# Mutating an antibody Fv against a bacterial GIY-YIG domain-containing protein

The target is a bacterial GIY-YIG domain-containing protein: MRDHNYFVYILASKSRTLYVGVTNNLERRIYEHKQKLIKGFTAKYRIDRLVHYEHTEGIEGAIAREKQIKGWLREKKVALIEMYNPTWEDLTPSELKQLTP

The starting Fv, with its heavy chain (HC) and light chain (LC) each numbered sequentially: VH: DVQLQESGPSLVKPSQTLSLTCSVTGDSVSSRFWSWIRKFPGNRLEYMGYVSLSGETNYNPSLKSRISITRDTSKNQYYLDLNSVTTEDTATYYCANAAGFYWGQGTLVTVSA VL: DIVLTQSPATLSVTPGNSVSLSCRASQSISIYFHWYQQKSHESPRLLIKYISRLASGIPSRFSGSGSGTDFTLSINSVETEDFGMYFCQQNEGGRLTFGGGTKLEIK

Predicted complex (target, then binder):
């Protein structure tokens, strides 16, 4: 039986412009962002570096967490990122990195 | 680059307060979460707690009523106060960022009569 | 809290041989898992971050692997400067804990 997997994530551009999202398939969503298959803000500003993510099994909890983070001022989002990823690395899973150049 | 340096006494008597200072360079103390970590004789590491951007703290429950972590943004420093120490608090104390990627050099504090 | 259990507690090795150090977690960890090296009279040094990524300046003879609850640090062809303590660390959900350490010593 496949578990329910939901992810709340933060993307950053090279200049650290941030985007907060939620998905049930993190690897596919990151691939879509990196290939600019999602038109809009993230494609326009090249916001495709995965700088933070959180896993949960409950969709209502994931949506609530996404909304919570979206409502934060930038400095609080930065603090969350730097609590876990102080070097601002692209955390894209290894399998996905092999599929993208 | 971020650099951290501990300062404070190397000897504290039982029942007194252990007070340490961490000086931060290469980054602002107000821009990150900062922590204290200690290493006991016998090489066990214990995460003591952190202070957030807003000044909120999160302490290891084993220390909760005895520990205080504070900061001074004008001096770019943050502090550890550990009350009512015993010989069991003898350890090397490190300041670090909350994630544990940047560490100070450490300072040995001995608690003895 | 997530308990990290490192084994063995002490590992004696002749320089030039390869070793593996184990860290087992009481709960599953996503990617917020790191390895540190600490030599005598030094502060801990970040060695491997996010399970398998070498920290800056760390030689390629070090590698990390694992997922879920089981993690391994491998050292290919141990050198004399590698002796010391090795700690695993997790930061899942911000409740940071360390393993008990493995002492790597000369045989």
């Amino acid at each position: 039986m496949r578990d329910h997997n939901y992810f709340v994530y933060i993307l950053a551009s090279k200049s650290r412009t941030l985007y907060v999202g939620v998905t049930n398939n993190l690897e596919r969503r990151i691939y879509e962002h990196k290939q600019k298959l999602i038109k809009g803000f993230t494609a326009k500003y090249r916001i495709d570096r995965l700088v933070h993510y959180e896993h949960t099994e409950g969709i209502e909890g994931a949506i609530a967490r996404e909304k919570q983070i979206k409502g934060w001022l930038r400095e609080k989002k930065v603090a969350l990122i730097e609590m876990y990823n102080p070097t601002w690395e692209d955390l894209t899973p290894s399998e996905l990195k092999q599929l993208t150049p | 680059d971020v650099q951290l340096q501990e300062s404070g006494p190397s000897l504290v008597k039982p029942s007194q307060t252990l007070s340490l200072t961490c000086s931060v360079t290469g980054d602002s103390v107000s821009s990150r979460f900062w922590s204290w970590i200690r290493k006991f004789p016998g090489n066990r590491l214990e995460y003591m707690g952190y202070v957030s951007l807003s000044g909120e703290t999160n302490y290891n429950p084993s220390l909760k009523s005895r520990i205080s972590i504070t900061r001074d943004t004008s001096k770019n420093q943050y502090y550890l106060d550990l009350n009512s120490v015993t010989t069991e608090d003898t350890a090397t104390y490190y300041c670090a960022n909350a994630a544990g990627f940047y560490w100070g050099q450490g300072t040995l504090v001995t608690v003895s009569a | 809290d997530i308990v990290l259990t490192q084994s063995p507690a002490t590992l004696s090795v002749t320089p030039g041989n390869s070793v593996s150090l184990s860290c087992r977690a009481s709960q599953s960890i996503s990617i917020y898992f790191h390895w540190y090296q600490q030599k005598s009279h030094e502060s801990p040094r970040l060695l491997i971050k996010y399970i398998s990524r070498l920290a800056s300046g760390i030689p390629s003879r070090f590698s990390g692997s694992g997922s879920g609850t089981d993690f391994t640090l491998s050292i290919n062809s141990v050198e004399t400067e590698d002796f010391g303590m090795y700690f695993c660390q997790q930061n899942e959900g911000g409740r940071l804990t360390f393993g008990g350490g493995t002492k790597l010593e000369i045989k």

Every structure and binding outcome here is a computer prediction rather than a measurement.

## Round 1: HC Y102A and LC E92K

With HC Y102A and LC E92K, the predicted interaction is reinforced, and both mutations carry forward. HC Tyr102 only grazes target Thr87, and alanine gives that up. LC Glu92 has no stable contact, while lysine brushes target Tyr84. Elsewhere, LC Tyr32 gains packing and a hydrogen bond with target His52, and LC Gly94 loses its backbone hydrogen bond to target Tyr84. The benefit may be indirect, and neither mutation can claim it alone.

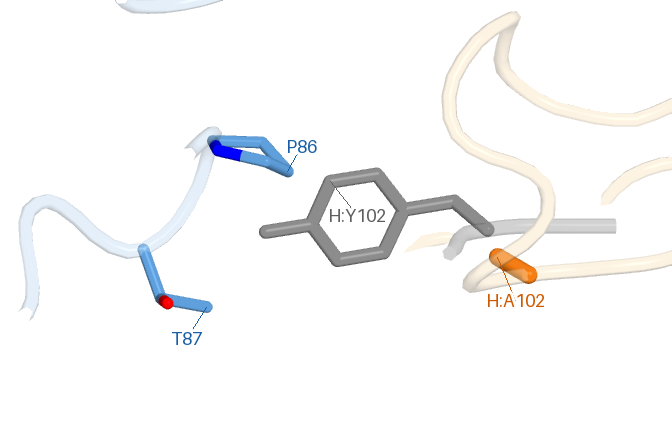
HC Y102A beside target Pro86 and Thr87, with the old side chain gray, the new one orange and target residues blue. In every panel, a dashed line is a polar contact in that particular model; the discussion ignores those that don't recur across predictions.

## Round 2: LC G93N

Next to the best design so far, the LC G93N variant is predicted to bind about equally well, and it is not kept. This CDR-L3 glycine hydrogen-bonds to target Tyr84 through its backbone. Asparagine preserves that bond and adds its own side-chain bond, while HC Leu53 settles against target Glu82. The added contacts bring no clear benefit.

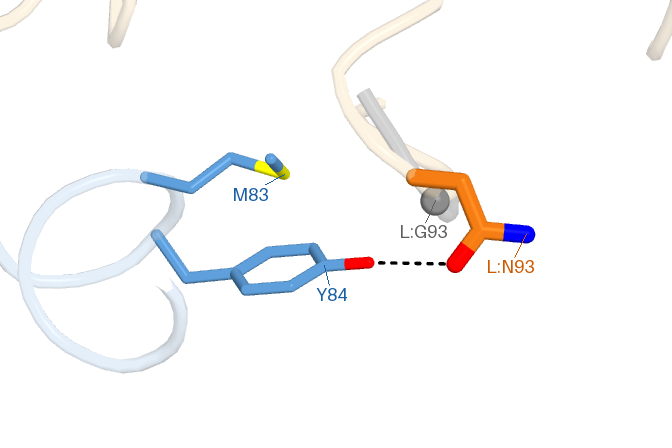
LC G93N with target Met83 and Tyr84.

## Round 3: HC R32N and HC F33W

Evaluated together, HC R32N and HC F33W neither help nor hurt modelled binding, so both are set aside. In CDR-H1, asparagine gives up the salt bridge from HC Arg32 to target Glu82. Tryptophan rests on target Ala79 and Met83, as phenylalanine does. Either the salt bridge is dispensable here or the larger ring offsets its loss.

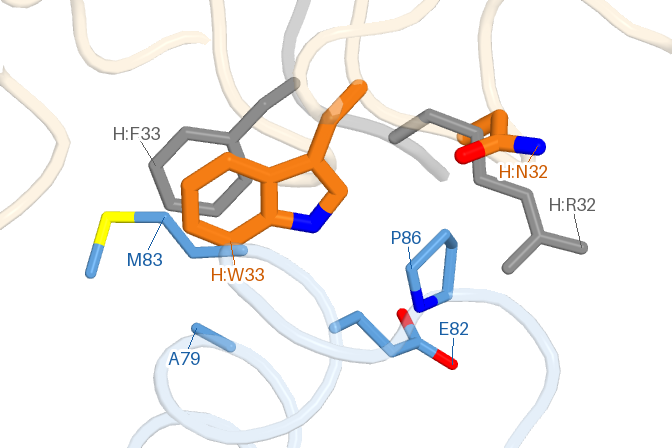
HC R32N and HC F33W near target Ala79, Glu82, Met83 and Pro86.

## Round 4: HC L53Y and LC Y32D

Due to HC L53Y and LC Y32D, the predicted interaction is severely undermined, and the pair is dropped. HC Leu53 only skims target Ala79. LC Tyr32, in CDR-L1, lies against target His52, Tyr84 and Leu91 and hydrogen-bonds to target His52 and the Tyr53 backbone. The variant has no reliable docked structure. A short, charged aspartate probably cannot replace that ring, though the bulkier HC residue may also matter.

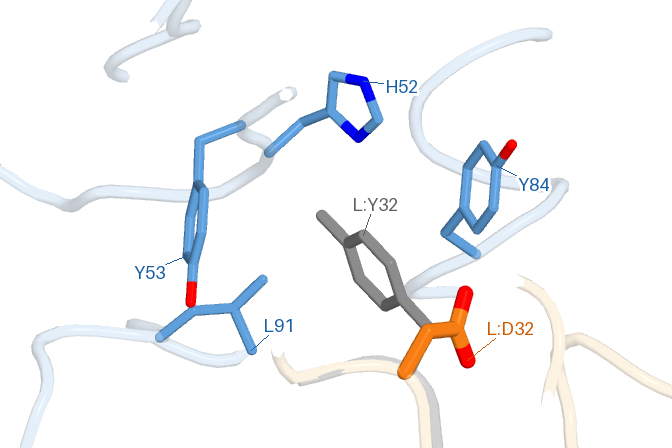
LC Y32D overlaid on the earlier pose, with target His52, Tyr53, Tyr84 and Leu91.

## Round 5: LC I31Y and LC R53K

Compared with the best design so far, the variant with LC I31Y and LC R53K is expected to bind far worse, and it is discarded. LC Ile31 sits against target Tyr53 and Leu91. LC Arg53, in CDR-L2, forms a salt bridge with target Glu89 and hydrogen-bonds to the target backbone at Asp90 and Thr92. Lysine keeps the charge but lacks arginine's branched array of donors. With the new pose uncertain, either mutation could be responsible.

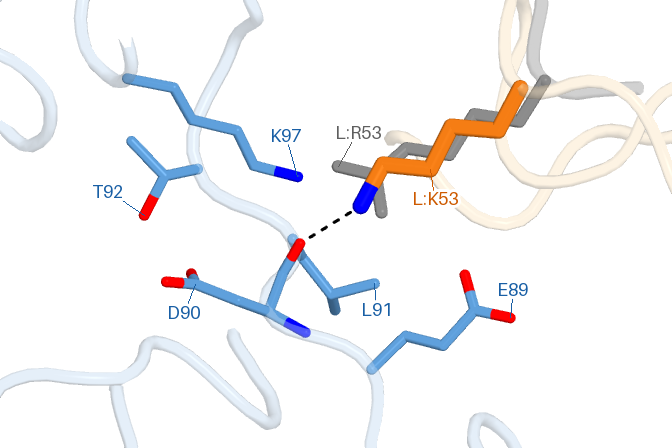
LC R53K with target Glu89, Asp90, Leu91, Thr92 and Lys97.

## Round 6: LC G94S

Tested alone, LC G94S badly hurts predicted binding and is not kept. LC Gly94 makes only glancing contact with target Met83 and Tyr84, yet the serine variant cannot be placed with confidence. The contacts do not explain this. Perhaps CDR-L3 needs a backbone shape that favors glycine, or has no room for a side chain.

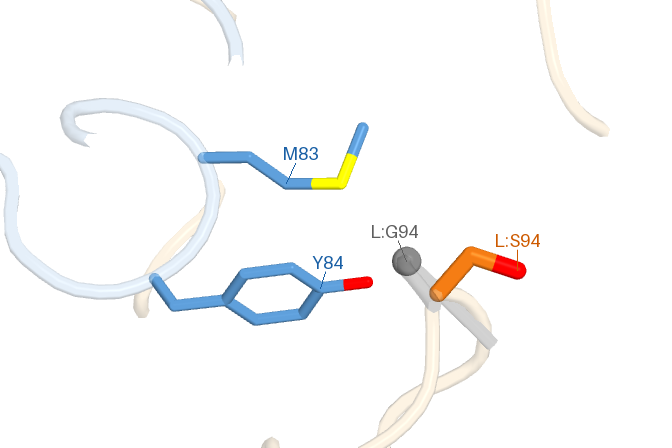
LC G94S beside target Met83 and Tyr84.

## Round 7: LC K92L and LC G94I

With LC K92L and LC G94I, the modelled interaction is greatly weakened, so neither carries forward. Both original residues lightly touch target Tyr84, and no trustworthy pose emerges once they are replaced. Since even serine is poorly tolerated at LC position 94, losing glycine is the likelier cause, although the leucine's effect is not isolated.

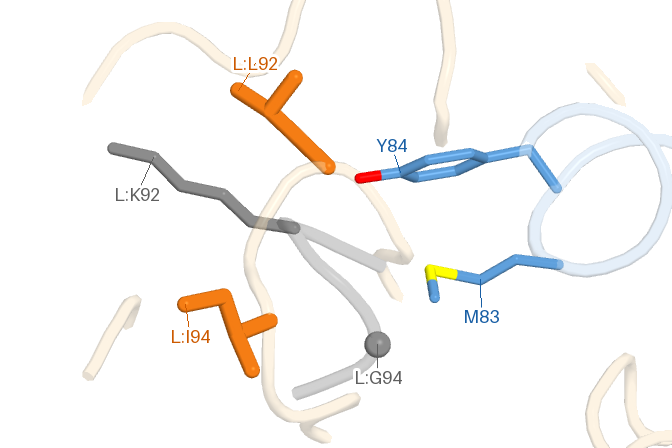
LC K92L and LC G94I overlaid on the earlier pose, with target Met83 and Tyr84.

## Round 8: HC R32N and LC Y32Q

Against the best design so far, the variant with HC R32N and LC Y32Q is predicted to bind far worse, and it is dropped. Its placement is unresolved. It lacks both the arginine that pairs with target Glu82 and the ring that lies among target His52, Tyr84 and Leu91. HC R32N is tolerated alongside tryptophan in round 3, so suspicion falls on LC Gln32, which can hydrogen-bond but offers no aromatic face.

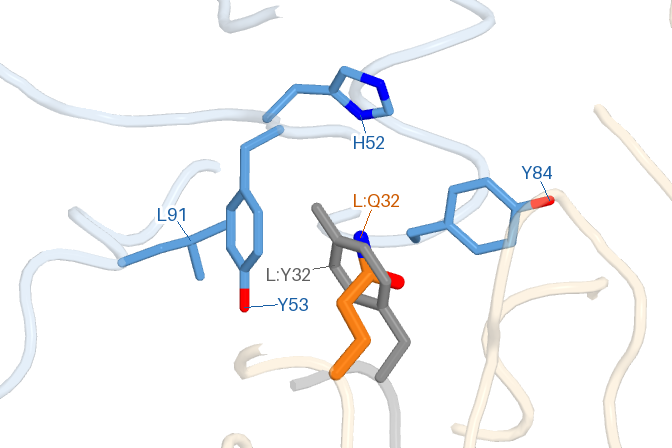
LC Y32Q among target His52, Tyr53, Tyr84 and Leu91.

## Round 9: LC R53M

Evaluated by itself, LC R53M sharply reduces predicted binding and is discarded. No dependable pose remains. Methionine could still cover target Leu91, as arginine does, but cannot reproduce the salt bridge to target Glu89 or the bonds to the target backbone. Those polar contacts apparently outweigh any repulsion between the arginine and nearby target Lys97.

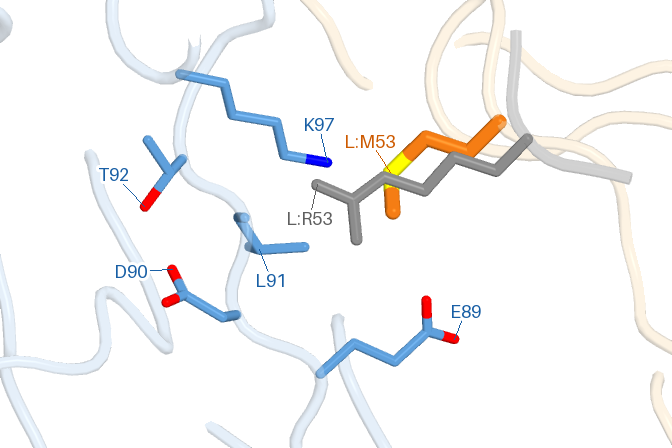
LC R53M overlaid on the earlier pose, with target Glu89 through Thr92 and Lys97.

## Round 10: HC A99N

Due to HC A99N, the computed interaction is reinforced, making this the best design so far. The CDR-H3 alanine rests on target Pro86. Asparagine retains that contact and hydrogen-bonds to the backbone of target Tyr84, while HC Leu53 gains contact with target Glu82. A small amide seems well suited to this exposed stretch of backbone.

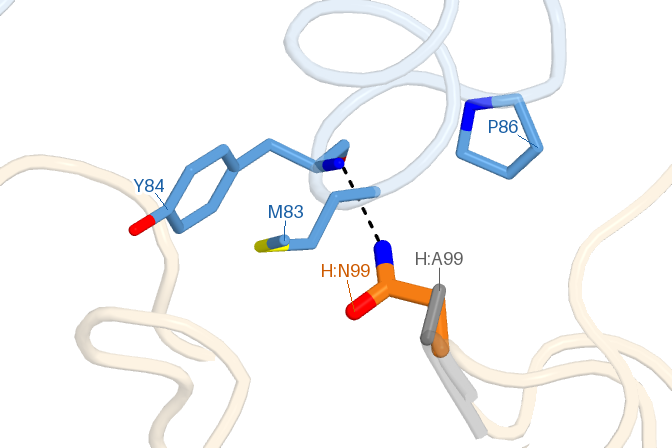
HC A99N with target Met83, Tyr84 and Pro86.

## Round 11: LC G93N

Next to the best design so far, which now carries HC Asn99, the LC G93N variant is expected to bind far worse and is not kept. Its backbone bond to target Tyr84 survives, but the pose shifts. HC Phe33 and Leu53 leave target Glu82, and HC Asn99 loses its bond to the target backbone. The same mutation is neutral in round 2, so its effect appears to depend on the surrounding sequence.

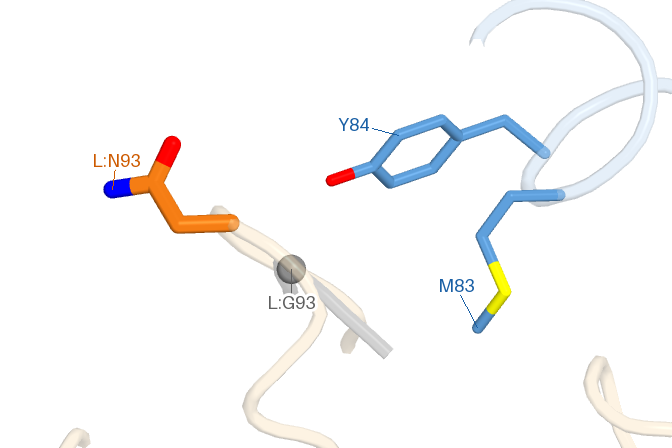
LC G93N beside target Met83 and Tyr84.

## Round 12: HC R32V and HC N99I

Assessed as a pair, HC R32V and HC N99I hurt modelled binding and are dropped. Valine trades arginine's salt bridge to target Glu82 and bond to the target Pro86 backbone for packing against target Ala79 and Glu82, plus a bond from its own backbone to the latter. Isoleucine leans on target Met83 in place of asparagine's contacts with target Tyr84 and Pro86. The new nonpolar contacts apparently do not repay what is lost.

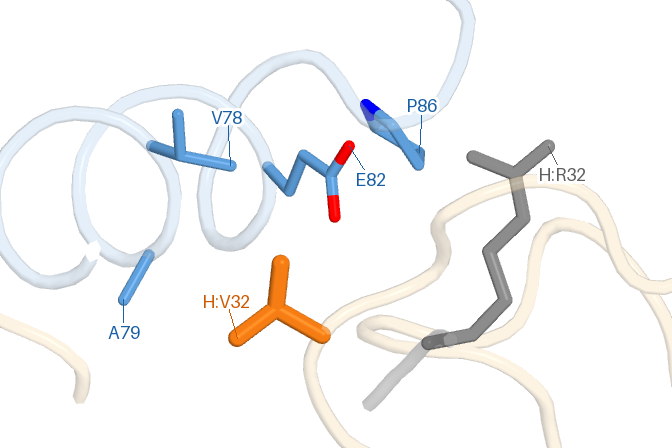
HC R32V with target Val78, Ala79, Glu82 and Pro86.

## Round 13: LC N91L

With LC N91L, the predicted interaction is strengthened, and the mutation carries forward. The CDR-L3 asparagine touches target Tyr84 and hydrogen-bonds to the target Met83 backbone, whereas leucine nestles against both residues. HC Tyr50 also meets target Met83, and LC Gly94 regains its bond to target Tyr84 as HC Asn99 loses its own. Hydrophobic cover here seems worth more than the surrendered bonds.

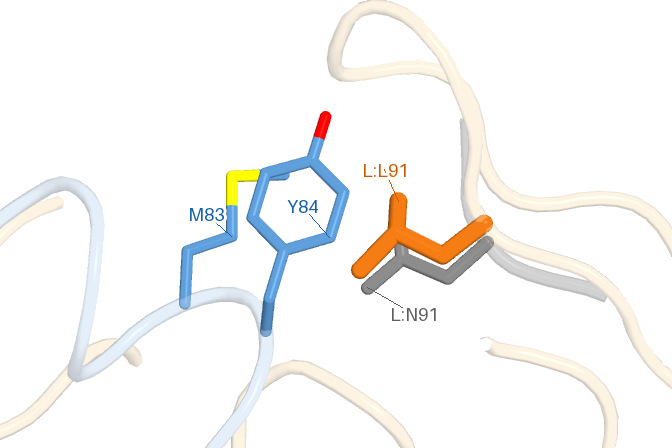
LC N91L with target Met83 and Tyr84.

## Round 14: HC R32L and HC N97D

Beside the best design so far, the variant with HC R32L and HC N97D is predicted to bind far worse, and it is discarded. It yields no credible pose. Leucine cannot form arginine's salt bridge to target Glu82. HC Asn97 has no lasting target contact, but a negative charge there might disturb CDR-H3. The two effects cannot be separated.

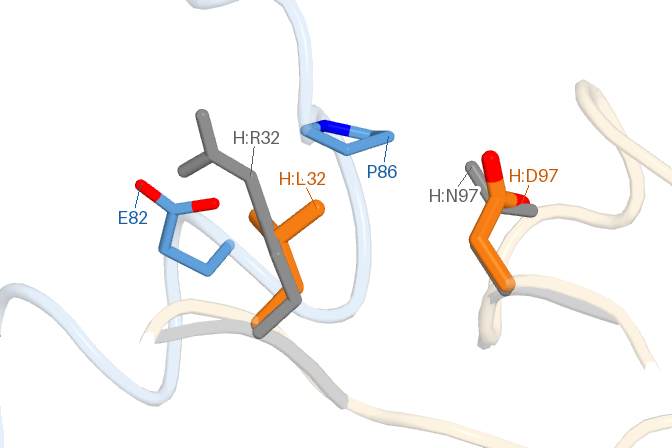
HC R32L and HC N97D overlaid on the earlier pose, with target Glu82 and Pro86.

## Round 15: LC L91M

On evaluation, LC L91M hurts predicted binding, so leucine stays. Methionine still lies against target Met83 and Tyr84, but other contacts slip: HC Phe33 with target Glu82, LC Arg53 with the target Thr92 backbone, and LC Gly93 with target Tyr84. Leucine outperforms both asparagine and methionine, suggesting that its branched shape matters along with its hydrophobicity.

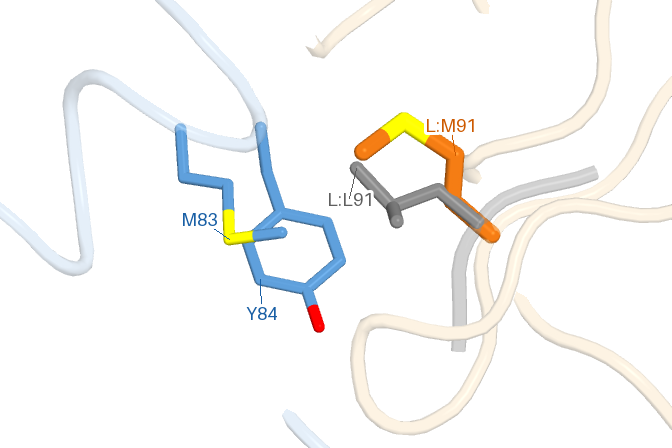
LC L91M beside target Met83 and Tyr84.

## Round 16: HC F33L and LC G93N

Due to HC F33L and LC G93N, the modelled interaction is reinforced, and both are kept. HC Phe33 spans target Ala79, Glu82 and Met83, while leucine touches only the last. LC Asn93 merely brushes target Tyr84, without glycine's backbone bond. Meanwhile, HC Tyr47 reaches target Met83 and HC Arg32 bonds to the target Pro86 backbone. The smaller leucine may let its neighbors settle closer, but neither mutation is tested alone in this background.

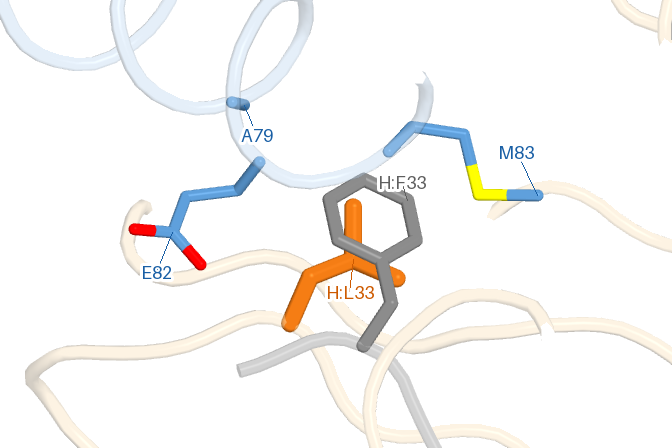
HC F33L with target Ala79, Glu82 and Met83.

## Round 17: LC K49I

Next to the best design so far, the LC K49I variant is expected to bind far worse, and it is dropped. Although it is a framework residue, LC Lys49 lies against target Glu89 and forms a salt bridge with it. Isoleucine hardly reaches that glutamate, and HC Arg32 and Tyr47 lose contacts too. The charge pair probably helps position the whole Fv.

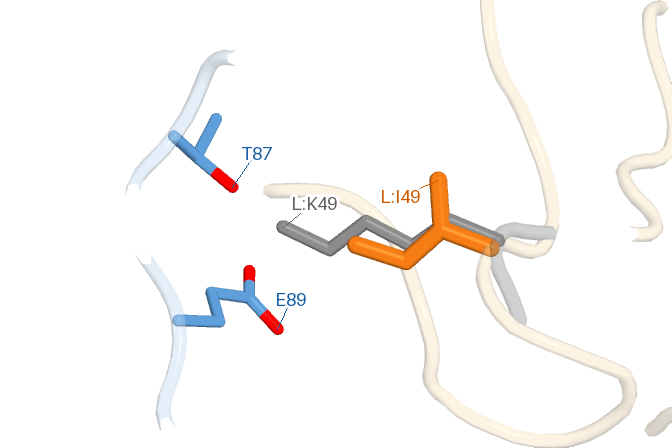
LC K49I with target Thr87 and Glu89.

## The overall best design

The round 16 design is the best overall, with far better predicted binding than the start and a confidently modelled interface. It carries HC F33L, A99N and Y102A, along with LC N91L, E92K and G93N.

Its sequence: VH: DVQLQESGPSLVKPSQTLSLTCSVTGDSVSSRLWSWIRKFPGNRLEYMGYVSLSGETNYNPSLKSRISITRDTSKNQYYLDLNSVTTEDTATYYCANANGFAWGQGTLVTVSA VL: DIVLTQSPATLSVTPGNSVSLSCRASQSISIYFHWYQQKSHESPRLLIKYISRLASGIPSRFSGSGSGTDFTLSINSVETEDFGMYFCQQLKNGRLTFGGGTKLEIK

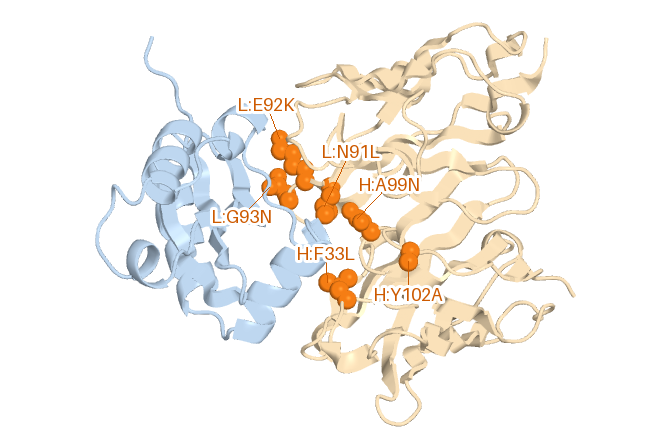
The final complex, with the target pale blue, the binder pale orange and side chains that differ from the start as orange spheres.

## What this target wants from a binder

The predictions favor positive charge around target Glu89, supplied by LC Lys49 and LC Arg53, with the arginine also bonding to the target backbone. A hydrophobic replacement at either position is very costly.

They also favor nonpolar cover for target Met83 and Tyr84. LC Leu91 touches both, while HC Leu33, Tyr47 and Tyr50 gather around the methionine. LC Tyr32 and LC Tyr50 combine aromatic packing with hydrogen bonds nearby, although the former is only changed in paired mutations and the latter is never varied.

Near target Glu82 and Pro86, the favored design keeps HC Arg32 and the small, polar HC Asn99. The case for the arginine is less certain, since it is never replaced alone.

The models argue against adding a side chain at LC Gly94, swapping LC Tyr32 for a smaller polar residue, or using methionine at LC position 91. They also caution against assuming that a result transfers between designs: LC G93N is neutral in one, very harmful in another and part of a predicted improvement in a third.